Designing a nanobody against a putative aconitase subunit

The target is putative aconitase subunit 2 from Bacillales, or possibly one domain of it.

Target sequence: MNKIKNVIPIQKAFGDPITSDVVVLTGGFSPRYHLNRVTGEFSVEGHPIDGQKVSGKILVCDYARGGIAAGWALNMLKDKGFAPSALVFMKANPVMVQGAIFADIPIAEGFDEAYFELLKQSTRITLDAEKKQIIIES

Starting nanobody: QVQLVESGGGLVQAGGSLRLSCVVSGSVGIILAEGWYRQAPGKQRELVAAIFSSGSTYYVDSVKGRFTISKDNAKKTVYLQMNSLKPEDTADYFCNLIYEAGDYRSVWGQGTQVTVSS

Predicted structure:
Amino acid sequence: MNKIKNVIPIQKAFGDPITSDVVVLTGGFSPRYHLNRVTGEFSVEGHPIDGQKVSGKILVCDYARGGIAAGWALNMLKDKGFAPSALVFMKANPVMVQGAIFADIPIAEGFDEAYFELLKQSTRITLDAEKKQIIIES
Amino acid sequence: QVQLVESGGGLVQAGGSLRLSCVVSGSVGIILAEGWYRQAPGKQRELVAAIFSSGSTYYVDSVKGRFTISKDNAKKTVYLQMNSLKPEDTADYFCNLIYEAGDYRSVWGQGTQVTVSS
Repeated sequence: MNKIKNVIPIQKAFGDPITSDVVVLTGGFSPRYHLNRVTGEFSVEGHPIDGQKVSGKILVCDYARGGIAAGWALNMLKDKGFAPSALVFMKANPVMVQGAIFADIPIAEGFDEAYFELLKQSTRITLDAEKKQIIIES
Repeated sequence: QVQLVESGGGLVQAGGSLRLSCVVSGSVGIILAEGWYRQAPGKQRELVAAIFSSGSTYYVDSVKGRFTISKDNAKKTVYLQMNSLKPEDTADYFCNLIYEAGDYRSVWGQGTQVTVSS
């Protein structure tokens, strides 16, 4: 039982609170480019997290990548049960925000870079959009 | 407190045109995206067209070349010009606004019915 939890402030968020395993991606994220739409696994040959399951987990990334089709990939992945449970960016973009909100995928933006190493060491986090914070659970 | 009111729906013959309007009222912060969605009876709501803060637009394949989304910032109004209408375009049409007011917000209008007769 943890008596003290690390709390990471975020600037903007939308969605219901969610607690899940975390996957951290250094670099940009595009659901169209980076995810296998059949398996929900990260799928970029040669990438350090290639083959990792992202579906059902909270994905933490540096920034949102991609144009209009990237937002729509989230909707298709959600319909198939392969979407991440939530998205957390240091820098989001309007297409990703719209796609996530329409697909009912919690989304957050604006944690400080200093917390990135803490998030990489974490296994479970809570995204609380109403309080605009991330809680490290383990 | 932010409200969206759609208008311009109605009954039209196949091949005809309609222009939907969505008037935004209330205190709106920074607009991220505005969209038109539709829902036919027994179907899931689907995105039809969107216009993003960048000026970029998106259209679902079934309406490309026939529908145009646009906005008039002075009137706080988003339009959907629908040309060459087909019976399969029959649906309730909803406006959606995604904006920032300290946080991300999403708001929907009540919808306006479009019926395309053959």

The target's site combines a largely hydrophobic helical surface (I68, W72, P94, V95, V97, Q98, I101, F102) with strands that mix nonpolar residues (A13, F14, I107) and charged ones (K12, E109, K132). Numbering is sequential along each chain, not by an antibody scheme.

All structures and outcomes here are computed predictions, untested by experiment. Each trial alters the template, the best design so far, and only a change that improves on it is carried forward.

1. Q: Rank S to A at position 106 against the template: which should bind more strongly? A: The template is predicted to bind more strongly. This CDR3 serine rests against target F14, and with alanine the binder has no reliable placement. The hydroxyl may matter, though the contacts do not show how.

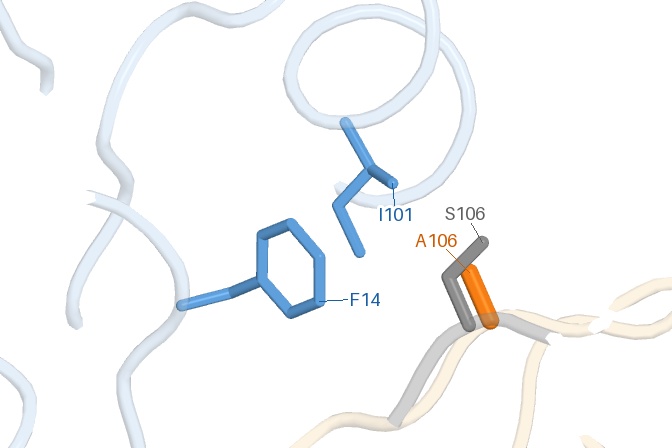
S to A at position 106 with target F14 and I101; close-ups show the old side chain gray, the new one orange and target residues blue. Only one of the repeated predictions is pictured each time, with dashes for its possible hydrogen bonds; some don't hold up in repeat predictions, and the text doesn't count them.

2. Q: If we introduce L to F at position 32, should the binder improve? A: No, expect a decline. The CDR1 leucine lies against target P94 and V97, whereas the variant's position is uncertain. A rigid ring may fit this nonpolar patch less well.

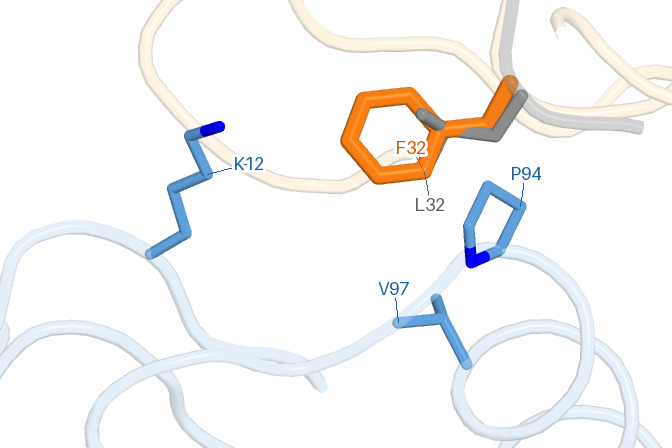
L to F at position 32, with target K12, P94 and V97.

3. Q: Does I to Y at position 98 weaken binding? A: Yes, the predicted loss is large. The CDR3 isoleucine meets Q98 and I101 on a target helix. No dependable complex emerges with tyrosine, which may be too bulky here.

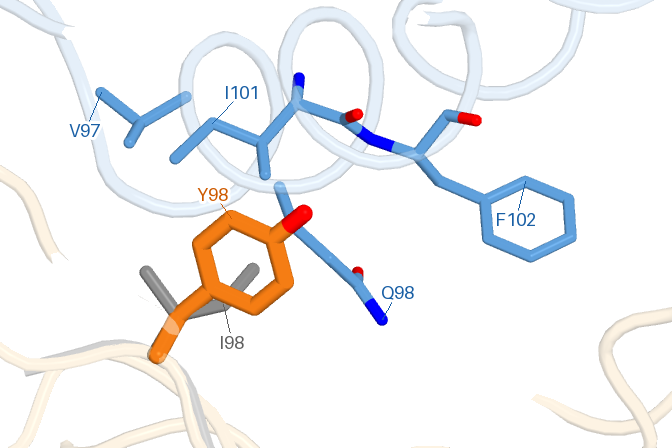
I to Y at position 98, overlaid on the template's pose, with target V97, Q98, I101 and F102.

4. Q: Which should bind more strongly, S to Y at position 106 or the template? A: The template, by a wide predicted margin. Serine's contact with target F14 gives way to no clear arrangement. Aromatic rings can stack, but there may be no room to do so here.

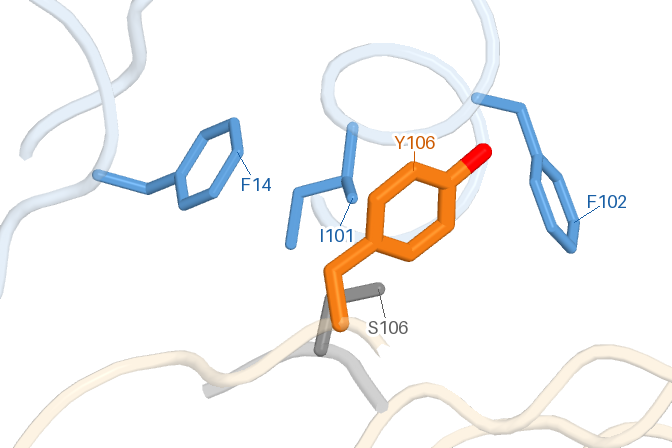
S to Y at position 106, with target F14, I101 and F102.

5. Q: Should we expect D to W at position 103 to improve the binder? A: No, expect a steep decline. The CDR3 aspartate hydrogen-bonds to the backbone of target A13 and touches target K132. Tryptophan, which leaves the binding geometry unresolved, probably cannot reproduce that compact polar contact.

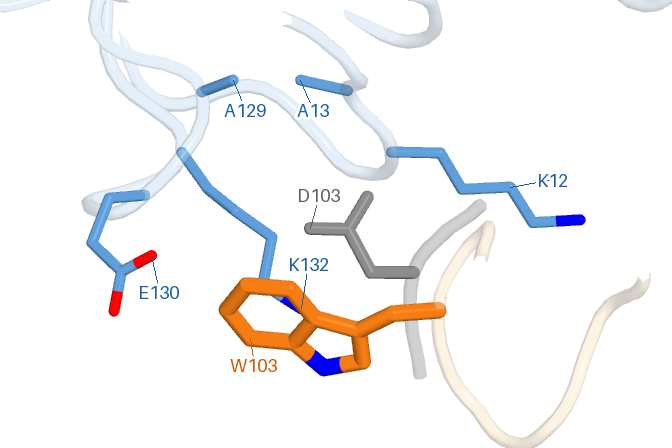
D to W at position 103, with target K12, A13, A129, E130 and K132.

6. Q: Does S to M at position 106 weaken binding? A: Yes, it is predicted to. Methionine could in principle suit target F14, serine's partner, but the variant cannot be placed reliably. Together with alanine and tyrosine, it suggests a preference for something both small and polar.

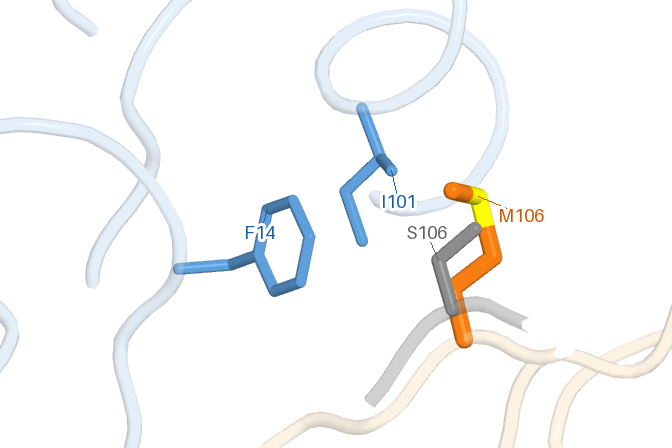
S to M at position 106, with target F14 and I101.

7. Q: How does I to K at position 98 rank against the template? A: The template's predicted binding is far stronger. Isoleucine's packing against target Q98 and I101 has no clear replacement. Burying a charge may be costly, and both lysine and tyrosine are longer and more polar than this spot seems to accept.

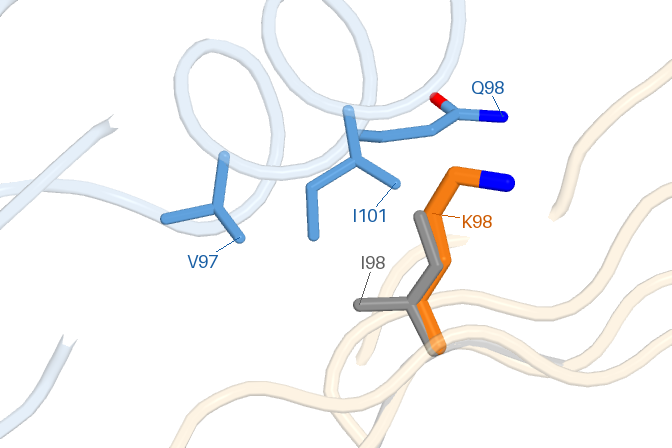
I to K at position 98, overlaid on the template's pose, with target V97, Q98 and I101.

8. Q: If we introduce G to N at position 102, should the binder improve? A: No, expect weaker binding. This CDR3 glycine makes a backbone hydrogen bond with target K132, while the variant's contacts are uncertain. A side chain may restrict the loop shape that permits the bond.

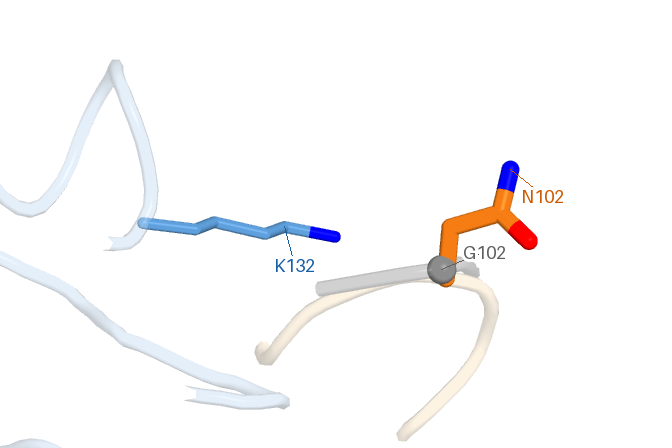
G to N at position 102, with target K132.

9. Q: Does Y to L at position 104 weaken binding? A: Yes, sharply in the prediction. The CDR3 tyrosine nestles among target K12, A13, F14, V97 and I107 and hydrogen-bonds to target E109. Leucine yields no convincing placement. It removes both ring and hydroxyl, so this trial cannot separate their roles.

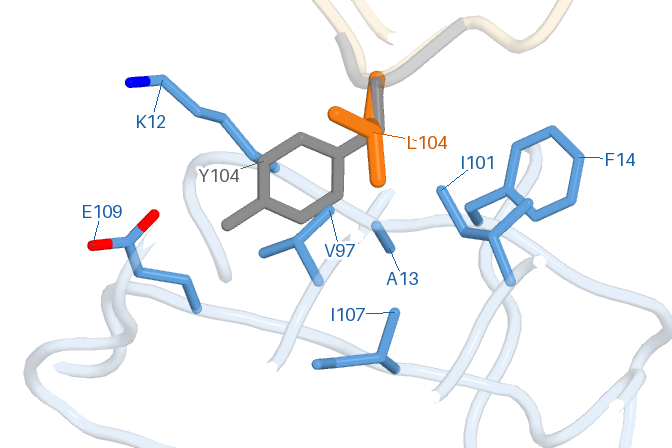
Y to L at position 104, overlaid on the template's pose, with target residues including K12, F14, V97 and E109.

10. Q: Rank G to D at position 102 against the template: which should bind better? A: The template is predicted to be stronger. Aspartate might attract target K132, glycine's hydrogen-bond partner, yet no trustworthy complex appears. As with asparagine, lost backbone freedom is a plausible cause.

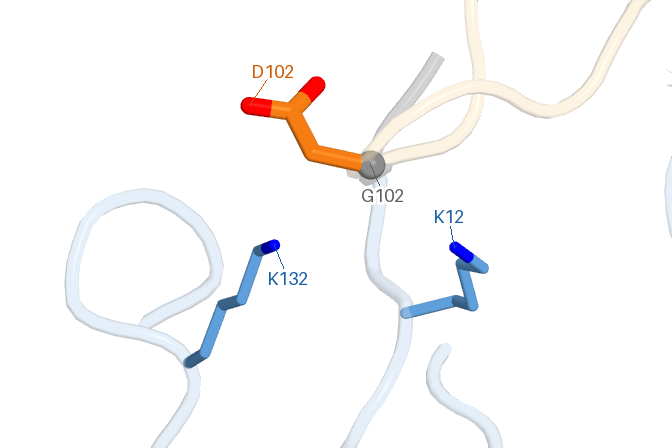
G to D at position 102, with target K12 and K132.

11. Q: Should D to A at position 103 improve the binder? A: No, expect a decline. Alanine's side chain cannot take over the hydrogen bond to the backbone of target A13, and the binder's orientation becomes doubtful. Since small and large replacements both lose, aspartate's polar group probably matters.

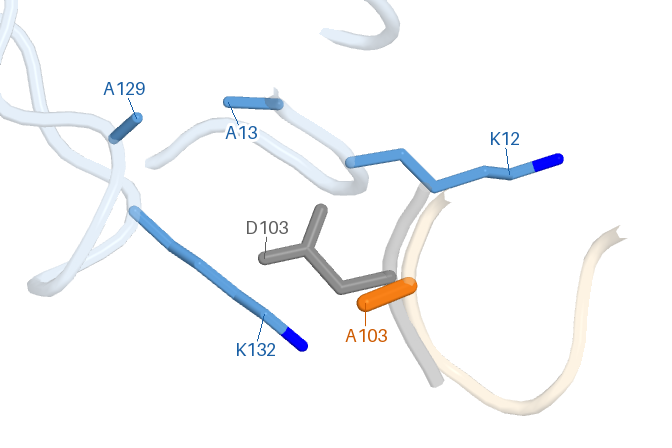
D to A at position 103, with target K12, A13, A129 and K132.

12. Q: Does Y to I at position 58 weaken binding? A: No, it strengthens predicted binding, and the variant becomes the template. The CDR2 tyrosine touches target I68 and W72. Isoleucine keeps the I68 contact, while the binder's framework V60 now meets W72. The smaller side chain may let these hydrophobic surfaces settle together.

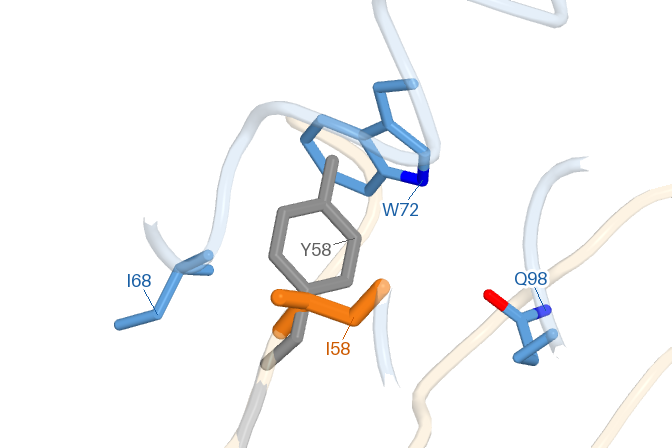
Y to I at position 58, with target I68, W72 and Q98.

13. Q: Which should bind more strongly, Y to F at position 104 or the template? A: The variant is predicted to be far stronger, and the change joins I58 in the template. Phenylalanine retains target K12, A13 and V97, loses F14 and I107, and lies against E109 without hydrogen-bonding. The contacts alone do not explain the gain; perhaps burying the hydroxyl costs more than its bond repays. Leucine's earlier loss suggests the ring matters.

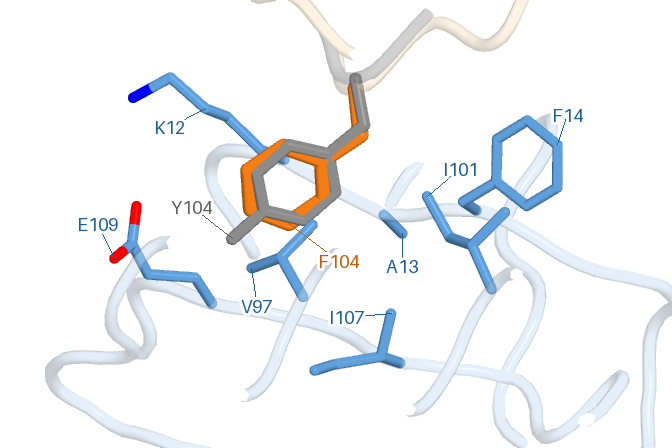
Y to F at position 104, with target K12, A13, F14, V97, I101, I107 and E109.

14. Q: If we introduce E to K at position 100, should the binder improve? A: No, expect a large decline. The CDR3 glutamate forms a salt bridge with target K12, although it also sits near the negative target E109. Lysine gives no well-defined complex, plausibly because attraction to K12 turns into repulsion.

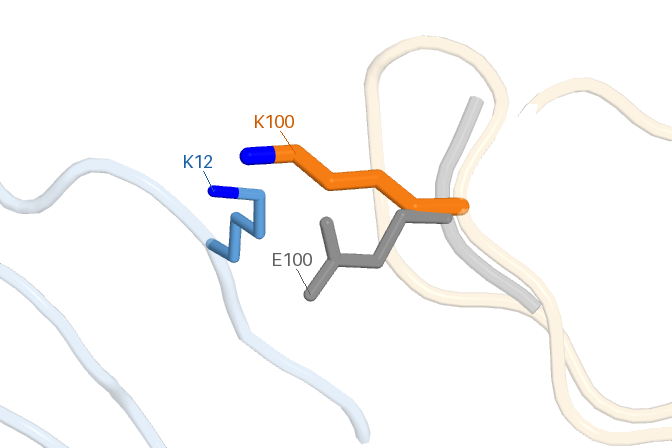
E to K at position 100, overlaid on the template's pose, with target K12.

15. Q: Does F to T at position 104 weaken binding? A: Yes, predicted binding falls greatly. The binder adopts a different pose, with threonine touching target P9 in place of K12, A13, V97 and E109. A small polar side chain apparently cannot anchor the loop as the ring does.

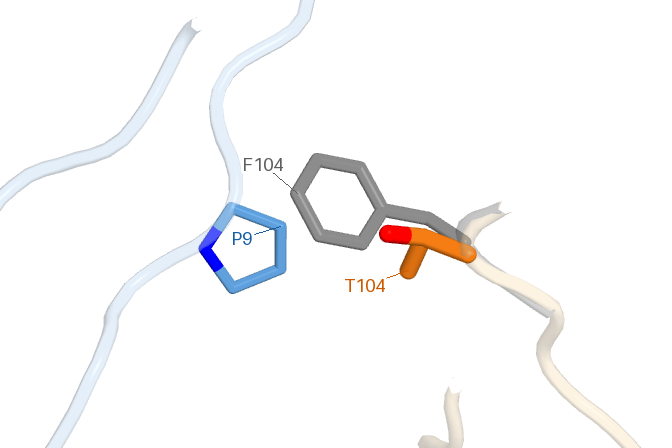
F to T at position 104, with the template overlaid on the variant's pose and target P9 drawn.

16. Q: How does E to N at position 100 rank against the template? A: The template is predicted to bind much more strongly. Asparagine still touches target K12 but makes no salt bridge. Elsewhere, binder S56 gains contact with target I68, and binder F52 loses target P94. With neutral and positive replacements both faring badly, the salt bridge seems to outweigh any repulsion from target E109.

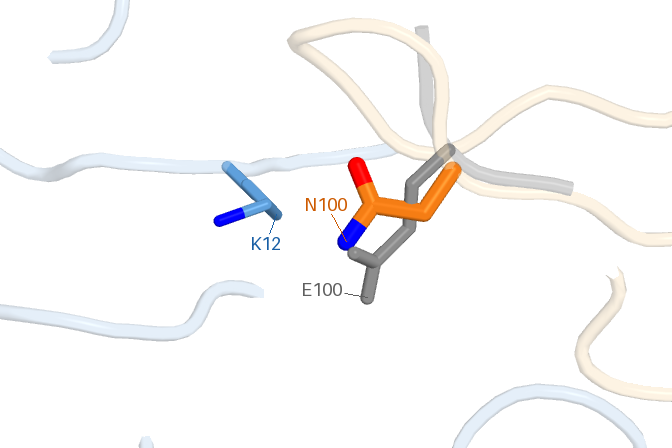
E to N at position 100, with target K12.

The best design carries Y to I at position 58 and Y to F at position 104. It is predicted to bind far better than the starting nanobody, with moderate confidence in its modelled interface.

Final sequence: QVQLVESGGGLVQAGGSLRLSCVVSGSVGIILAEGWYRQAPGKQRELVAAIFSSGSTIYVDSVKGRFTISKDNAKKTVYLQMNSLKPEDTADYFCNLIYEAGDFRSVWGQGTQVTVSS

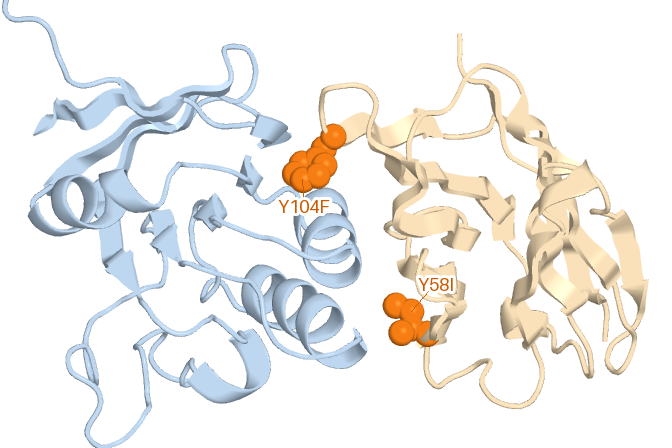
The whole final complex, with the target pale blue, the binder pale orange and the changed side chains at positions 58 and 104 as orange spheres.

Against the target's helices, the predictions favor a mostly hydrophobic binder face. Binder L32 and F52 cover the area around target P94, binder I58 meets target I68, and binder L47 and V60 share target W72. Binder A33 and I98 lie against target Q98, to which binder Y37 hydrogen-bonds. Of these binder positions, only 32, 58 and 98 are varied, and each does best with a branched aliphatic side chain.

Along the target's strands, the predictions favor a CDR3 with phenylalanine at 104, a negative charge at 100 for target K12, glycine at 102 and aspartate at 103 for hydrogen bonds, and a small polar serine at 106. They argue against aromatic bulk at binder positions 32, 98, 103 and 106, lysine at 98 or 100, and giving up either the charge at 100 or the ring at 104.